Nanobody mutations at the surface of a bacterial DUF1540 protein

A phenylalanine on a target loop, surrounded by side chains from the nanobody's CDR2, was the most distinctive residue of this site. The target was a bacterial DUF1540 domain-containing protein. Every structure and binding outcome here was computed, and none was measured.

Target sequence: MDKPMVKIASCNVTDCSYNKHNSCHTMAITVGGPGDTCPNCDTYMHSNQKGGVMDVQGGIGACKVENCSYNQSLECTAQSVDVGVHESHPDCFTYKPK

Starting nanobody: QVQLVESGGGSAQPGGSLRLSCAVSGSIGDVNNLGWFRQAPGKQRELVARIIEAYDIINYADSVKGRFTISRDNGWNTVYLQSNSLKPEDSAVYYCNVVLDSYDGTYNERYWGQGTQVTVSS

This is the structural model for those sequences.
Amino acid sequence: MDKPMVKIASCNVTDCSYNKHNSCHTMAITVGGPGDTCPNCDTYMHSNQKGGVMDVQGGIGACKVENCSYNQSLECTAQSVDVGVHESHPDCFTYKPK
Amino acid sequence: QVQLVESGGGSAQPGGSLRLSCAVSGSIGDVNNLGWFRQAPGKQRELVARIIEAYDIINYADSVKGRFTISRDNGWNTVYLQSNSLKPEDSAVYYCNVVLDSYDGTYNERYWGQGTQVTVSS
């Protein structure tokens, strides 16, 4: 592992099946989706099942938000990322428009 | 170098109030978000309240909504947490946190204070 995955430092989307104690416990998320103009967490899941792995801190797998200053080659270059609720959906708050 | 110094912690009775302050010094760049986290013994650190600059919104943990208020001064030099209607479960070390963007948005940095203890007697 030459370059560590960018980690999600905090996430207050507490109804997500992967969230426990303001931490994301899925391996990686995707930010942005087809047709989206918002930097949404595309991995958000609300389910009857709790998911994830308790000893995992989730990271950014891919970023589709091309106008973000932290997006280089569709990968995130930030040191860490914060996720939270904006207008009733989970967004990457680290997003910074060019 | 940015430094964060918390103050205003201490002991309170149930139903009481404390006002926490976080003095931010050093070269303050473009603020992405800032706020307060807390950690009780044997528990994971959790968000209490934060201000998201780009969205002009405030996030509160469900457990403190309506009781705690985050604010800041005009120069981003001090961040406050007004903690009202305190309960024993609010006892924790409270940490100030600031996330700064570089001016060109090519990297970010996260800073933590040393923490201030809040103890609410039962």

Numbering is sequential along each chain and follows no antibody scheme. In the starting model, that phenylalanine, target Phe93, lay against binder Arg50, Ile52, Tyr55 and Ile57. Target Asp82 formed salt bridges with binder Arg50 and Arg110, while other CDR3 residues gathered around target Tyr70. Each variant was made from and compared with the template, meaning the best design up to that point.

The first variant put tryptophan in place of Tyr55 in CDR2 and histidine in place of Arg110 in CDR3, and was predicted to bind far worse. Tyr55 had hydrogen-bonded to the backbone of target Cys92, and Arg110 had paired with target Asp82. A short, mostly neutral histidine would replace that charge poorly, but the variant yielded no reliable pose to inspect.

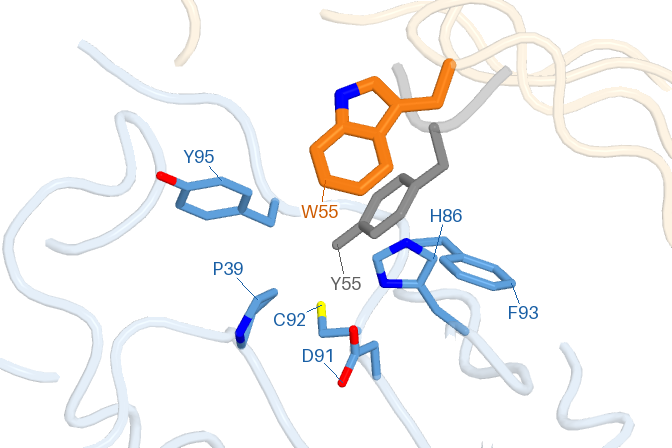
Tryptophan in place of Tyr55, laid onto the earlier pose near target His86 and Phe93, with the old side chain gray, the new one orange and target residues blue. These views use one predicted model apiece and draw its polar contacts as dashes; some don't hold up in repeat predictions, and the text doesn't count them.

Phenylalanine in place of Tyr107 with glutamate in place of Asn108, both in CDR3, was predicted to be severely damaging. Tyr107 had bonded to target Tyr70 through its backbone, and Asn108 to the backbone of target Gln79 and Ser80. Glutamate cannot donate hydrogen bonds as an amide does, which may have mattered, though the new complex was too uncertain to tell.

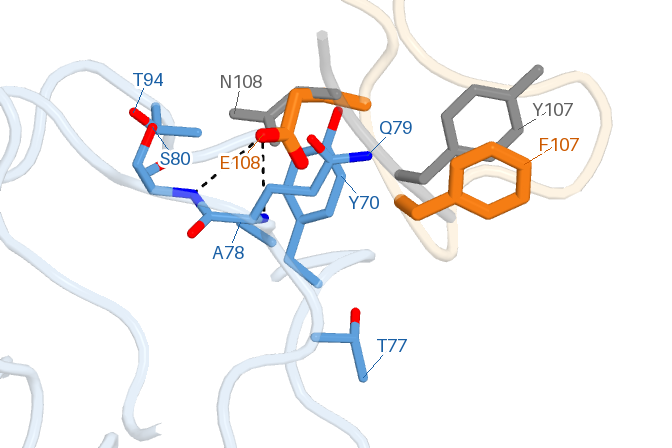
Phenylalanine in place of Tyr107 and glutamate in place of Asn108, near target Tyr70, Gln79 and Ser80.

Isoleucine in place of Asn32 in CDR1, together with serine in place of Asp101 in CDR3, was predicted to diminish binding. Isoleucine traded a hydrogen bond to the backbone of target Phe93 for packing against target Tyr70, Thr94 and Lys96. Serine kept aspartate's contacts but removed a negative charge beside that lysine. Either loss could have been responsible.

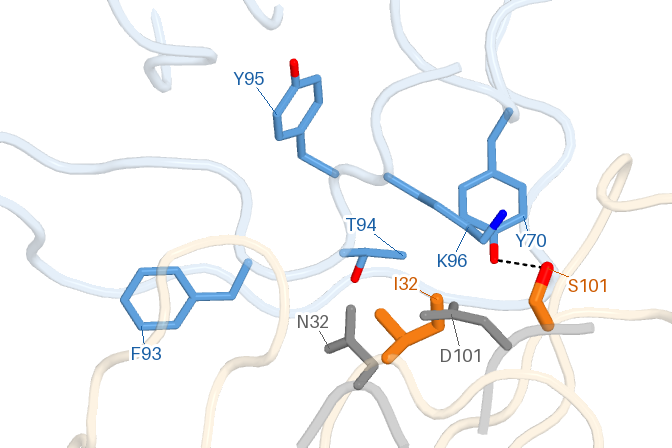
Isoleucine in place of Asn32 and serine in place of Asp101, near target Tyr70, Phe93 and Lys96.

With leucine in place of Ile52 in CDR2 and methionine in place of Thr106 in CDR3, the nanobody was predicted to bind much worse. Ile52 had rested on target Phe93, whereas Thr106 only grazed target Tyr70 and Thr77. No dependable pose emerged, so the cause stayed open.

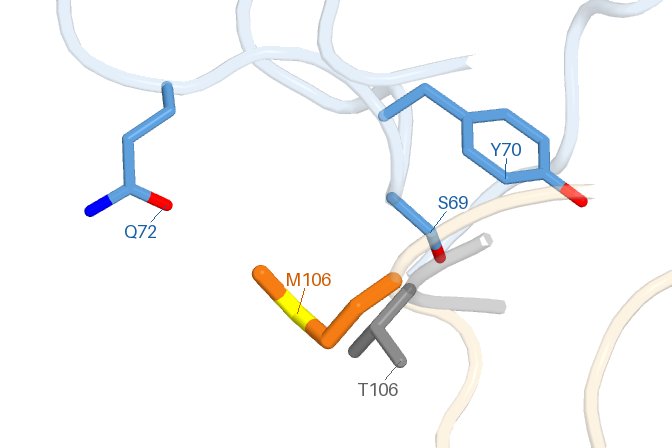
Methionine in place of Thr106, near target Ser69, Tyr70 and Gln72.

Valine in place of Ile52 and phenylalanine in place of Tyr55 were together predicted to be beneficial. Valine still touched target Phe93. The new ring lost the hydrogen bond to target Cys92 but lay against target Pro39, Asp91 and Tyr95 as well as His86 and Phe93. The trimmed side chains may have let CDR2 settle more snugly. This variant became the template.

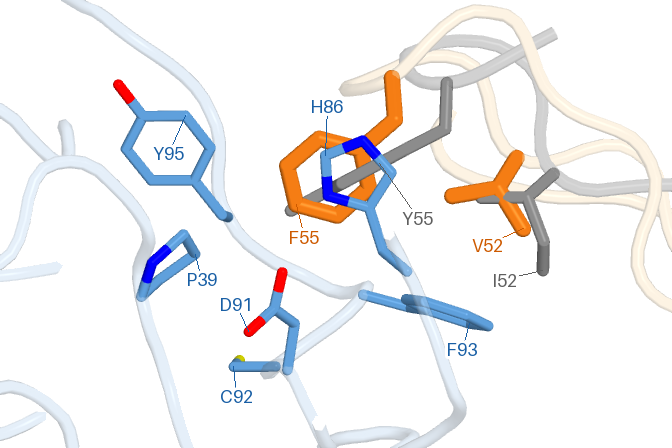
Valine in place of Ile52 and phenylalanine in place of Tyr55, near target Pro39, His86, Phe93 and Tyr95.

Tyrosine back in place of Phe55, with glycine in place of Asn108, was predicted to be deleterious. Tyrosine kept the broader packing and regained the bond to target Cys92. Glycine retained a backbone bond to target Gln79 but lost target Tyr70, Ala78 and Ser80, making position 108 the likelier cause, though it was not isolated.

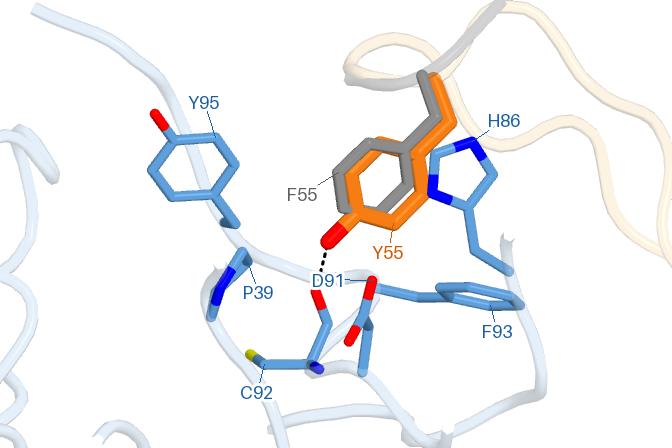
Tyrosine in place of Phe55, near target His86, Cys92 and Phe93.

Threonine in place of Asn108, alone, was predicted to be neutral. It preserved the packing on target Tyr70 and Ala78 and the bond to the Gln79 backbone, though not the one to Ser80. Another small polar side chain apparently sufficed, but the template kept asparagine.

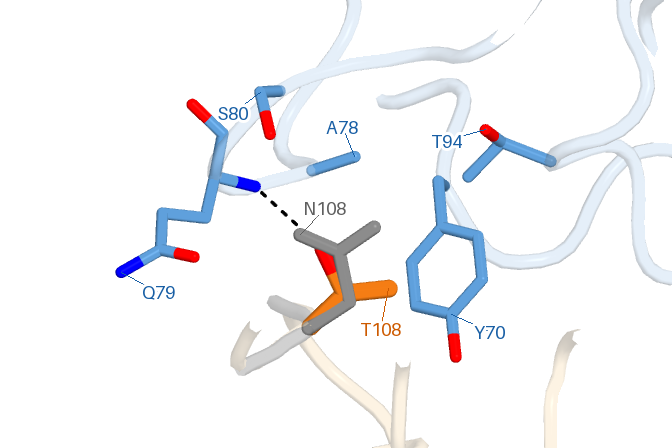
Threonine in place of Asn108, near target Tyr70, Ala78 and Gln79.

Asparagine in place of Arg110 was predicted to diminish binding sharply. It still hydrogen-bonded to target Ser80, but the salt bridge to target Asp82 and the contact with target Ala9 were gone. This single mutation suggested that polarity could not substitute for arginine's reach and charge.

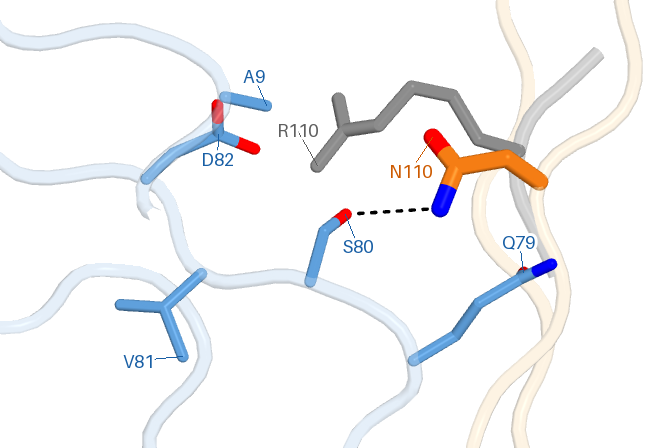
Asparagine in place of Arg110, near target Ala9, Ser80 and Asp82.

A variant with tyrosine in place of Asn32 and serine in place of Thr106 was predicted to bind worse. Serine maintained the backbone bond to target Thr77. Tyrosine left target Thr94, asparagine's partner, for target Tyr95 and Lys96, perhaps because the ring was too large for the original spot.

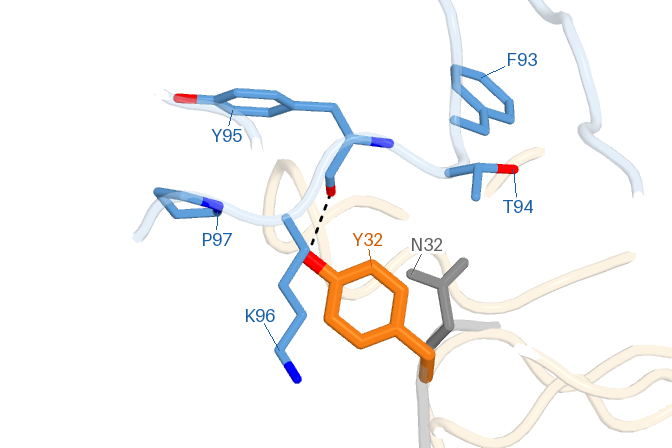
Tyrosine in place of Asn32, near target Thr94, Tyr95 and Lys96.

Glutamate in place of Asp101 was predicted to be tolerated, without gain, and was not kept. The longer acid held the salt bridge to target Lys96 but let go of target Tyr70, which bonded to binder Asn32 instead. Keeping the charge may have been enough.

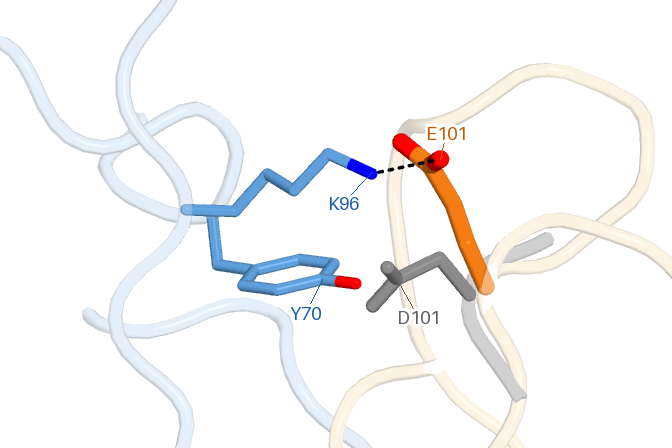
Glutamate in place of Asp101, near target Tyr70 and Lys96.

Phenylalanine in place of Ala54 in CDR2, combined with histidine in place of Arg110, was predicted to be strongly deleterious. Phenylalanine extended alanine's contact with target Tyr95 to Pro97. Histidine bonded to target Ser80 but made no salt bridge to target Asp82, echoing the loss seen with asparagine there.

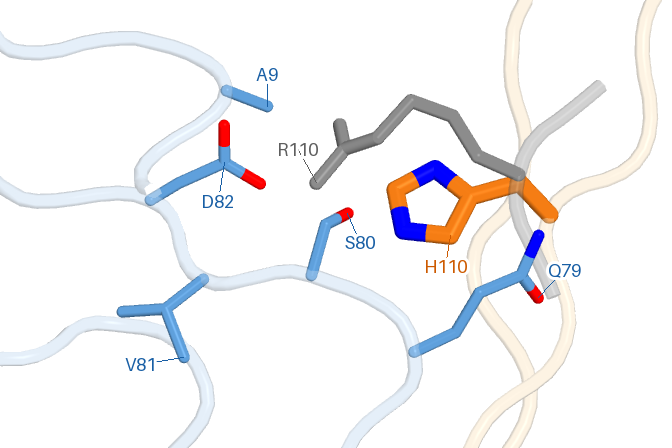
Histidine in place of Arg110, near target Ser80 and Asp82.

Putting glutamine in place of Asn59 in CDR2 was predicted to be damaging. Glutamine touched target Asn12 and Phe93 but lacked asparagine's hydrogen bond to Asn12. The extra methylene probably carried the amide out of position.

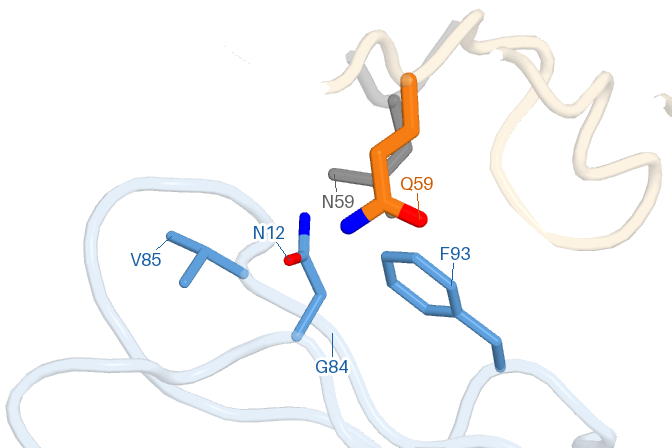
Glutamine in place of Asn59, near target Asn12 and Phe93.

Threonine in place of Tyr107 and tyrosine in place of Glu109, both in CDR3, were predicted to boost binding. The contacts did not explain it: position 107 kept its backbone bond to target Tyr70, and position 109 had no consistent partner before or after. An effect on loop shape or overall charge was possible. Both mutations joined the template.

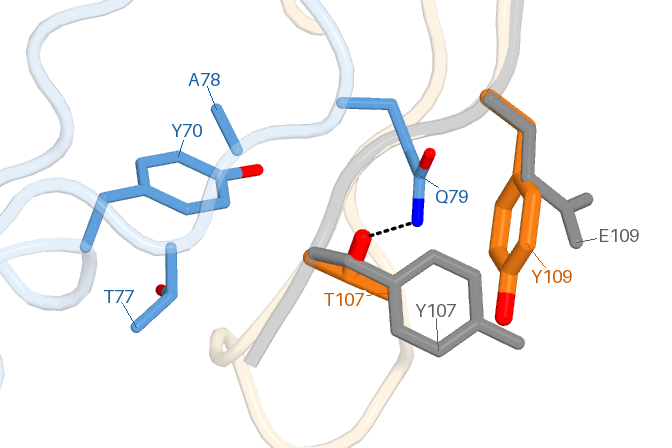
Threonine in place of Tyr107 and tyrosine in place of Glu109, with target Tyr70, Thr77 and Gln79.

Tyrosine in place of Asp101 with arginine in place of Asn108 was predicted to be highly damaging. Asp101 had paired with target Lys96, and Asn108 had fitted against target Tyr70 and Ala78. The variant could not be placed with confidence, but crowding and the lost salt bridge were plausible causes.

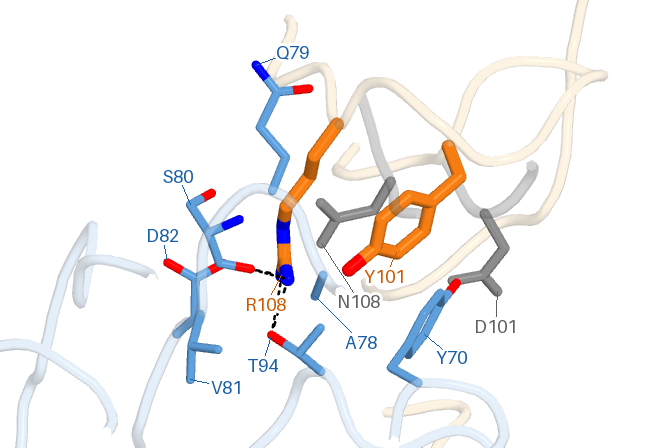
Tyrosine in place of Asp101 and arginine in place of Asn108, near target Tyr70, Ala78 and Ser80.

With arginine in place of Ile57 in CDR2 and aspartate in place of Arg110, the design was predicted to bind far worse. No trustworthy pose resulted. Judging from the template, one mutation put a charge where isoleucine had covered target His86 and Phe93, and the other set an acid near target Asp82, inviting repulsion.

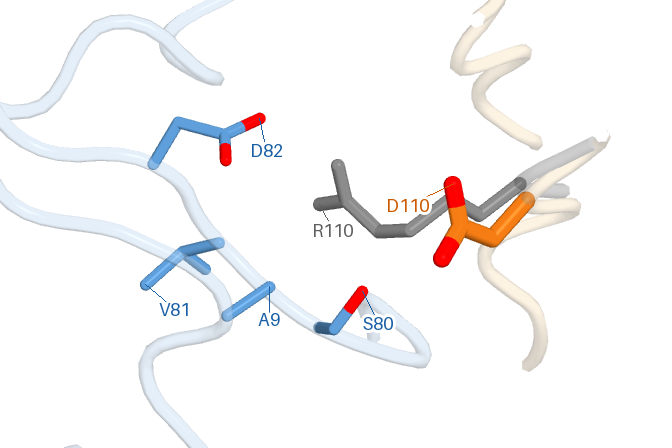
Aspartate in place of Arg110, laid onto the earlier pose near target Ser80 and Asp82.

Aspartate in place of Asn59 was predicted to be advantageous. It kept the hydrogen bond to target Asn12 and the contact with target Phe93, and added packing against Asn12. Nearby, the backbone of binder Tyr60 bonded to target Asn12, and binder Arg50 to the backbone of target Val83. Aspartate has asparagine's length, and its charge may have helped to orient Arg50. The mutation was carried forward.

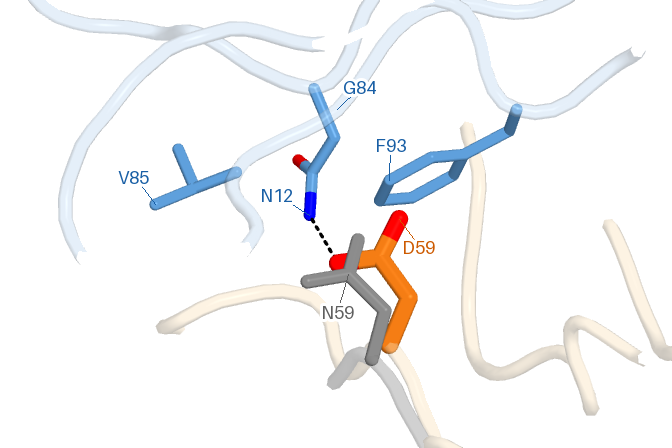
Aspartate in place of Asn59, near target Asn12 and Phe93.

Glycine in place of Asp59 and methionine in place of Asn108 were predicted to diminish binding greatly. Glycine lost hold of target Asn12 and Phe93. Methionine lay against target Tyr70, Ala78, Gln79 and Thr94 but made neither of asparagine's hydrogen bonds. Both positions gave up polar anchors, and their shares of the loss could not be separated.

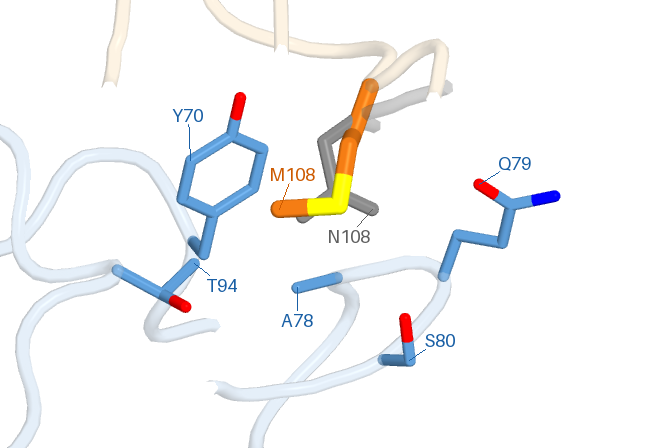
Methionine in place of Asn108, near target Tyr70, Ala78, Gln79 and Thr94.

Isoleucine in place of Arg50 with phenylalanine in place of Ile57, both in CDR2, was predicted to be deleterious. Position 57 still covered target His86 and Phe93. Ile50 touched target Asp82 and Phe93 but could not reproduce arginine's salt bridge or its bonds to target Ser10 and Val83, which seemed the likelier cost.

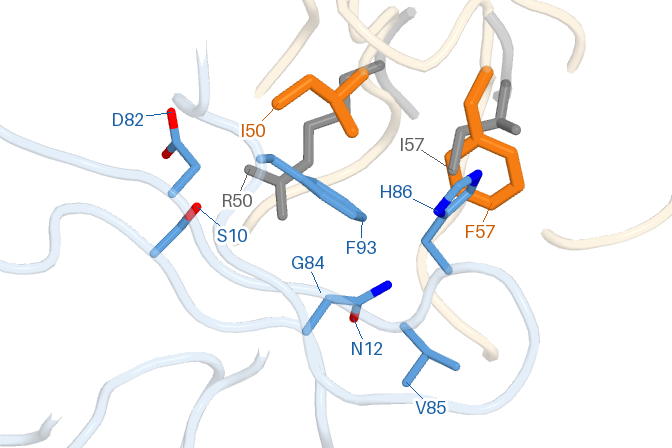
Isoleucine in place of Arg50 and phenylalanine in place of Ile57, near target Ser10, Asp82, His86 and Phe93.

A variant with only asparagine in place of Arg50 was predicted to bind worse. Arginine had linked target Ser10, Asp82, Val83 and Phe93, whereas asparagine, presumably too short, made no lasting contact with the target.

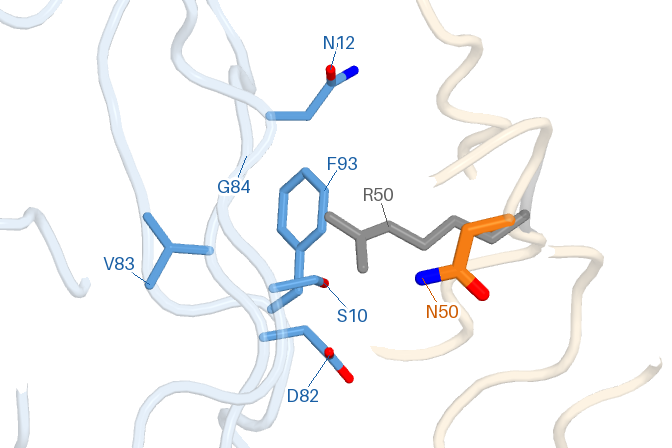
Asparagine in place of Arg50, with target Ser10, Asp82, Val83 and Phe93.

The best design overall carried valine in place of Ile52, phenylalanine in place of Tyr55, aspartate in place of Asn59, threonine in place of Tyr107 and tyrosine in place of Glu109. It was predicted to bind far better than the starting nanobody, with a confidently modelled interface.

Final nanobody: QVQLVESGGGSAQPGGSLRLSCAVSGSIGDVNNLGWFRQAPGKQRELVARIVEAFDIIDYADSVKGRFTISRDNGWNTVYLQSNSLKPEDSAVYYCNVVLDSYDGTTNYRYWGQGTQVTVSS

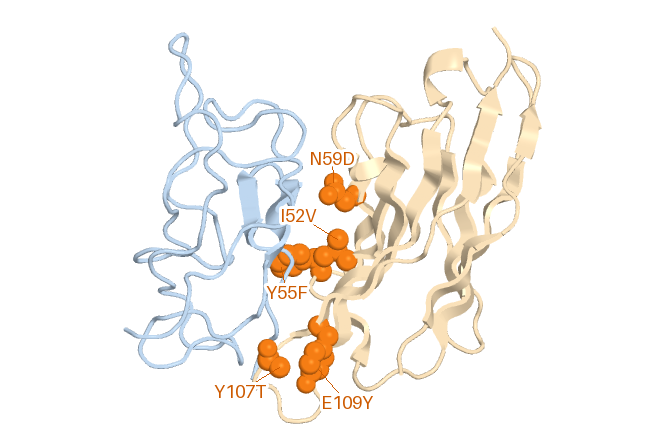
The whole final complex, with the target pale blue, the binder pale orange and the side chains that differ from the start as orange spheres.

The predictions favored a binder that met target Asp82 with two long, positive side chains, Arg50 and Arg110. Every variant that replaced either fared worse, and those lacking Arg110 much worse. Around target Phe93 and His86, they favored a hydrophobic cover from binder Val52, Phe55 and Ile57, although the first two were introduced together and neither earned separate credit. The same caution applied to Thr107 and Tyr109.

Elsewhere the models preferred polar side chains of suitable length. Binder position 59 did best with aspartate facing target Asn12, position 108 with asparagine or threonine against the backbone of target Gln79, position 101 with either acid beside target Lys96, and position 32 with asparagine near target Thr94. The predictions argued against removing either arginine or lengthening position 59 to glutamine. On the weaker evidence of paired mutations, they also argued against glycine at 59 or 108 and against larger side chains at 32 or 108.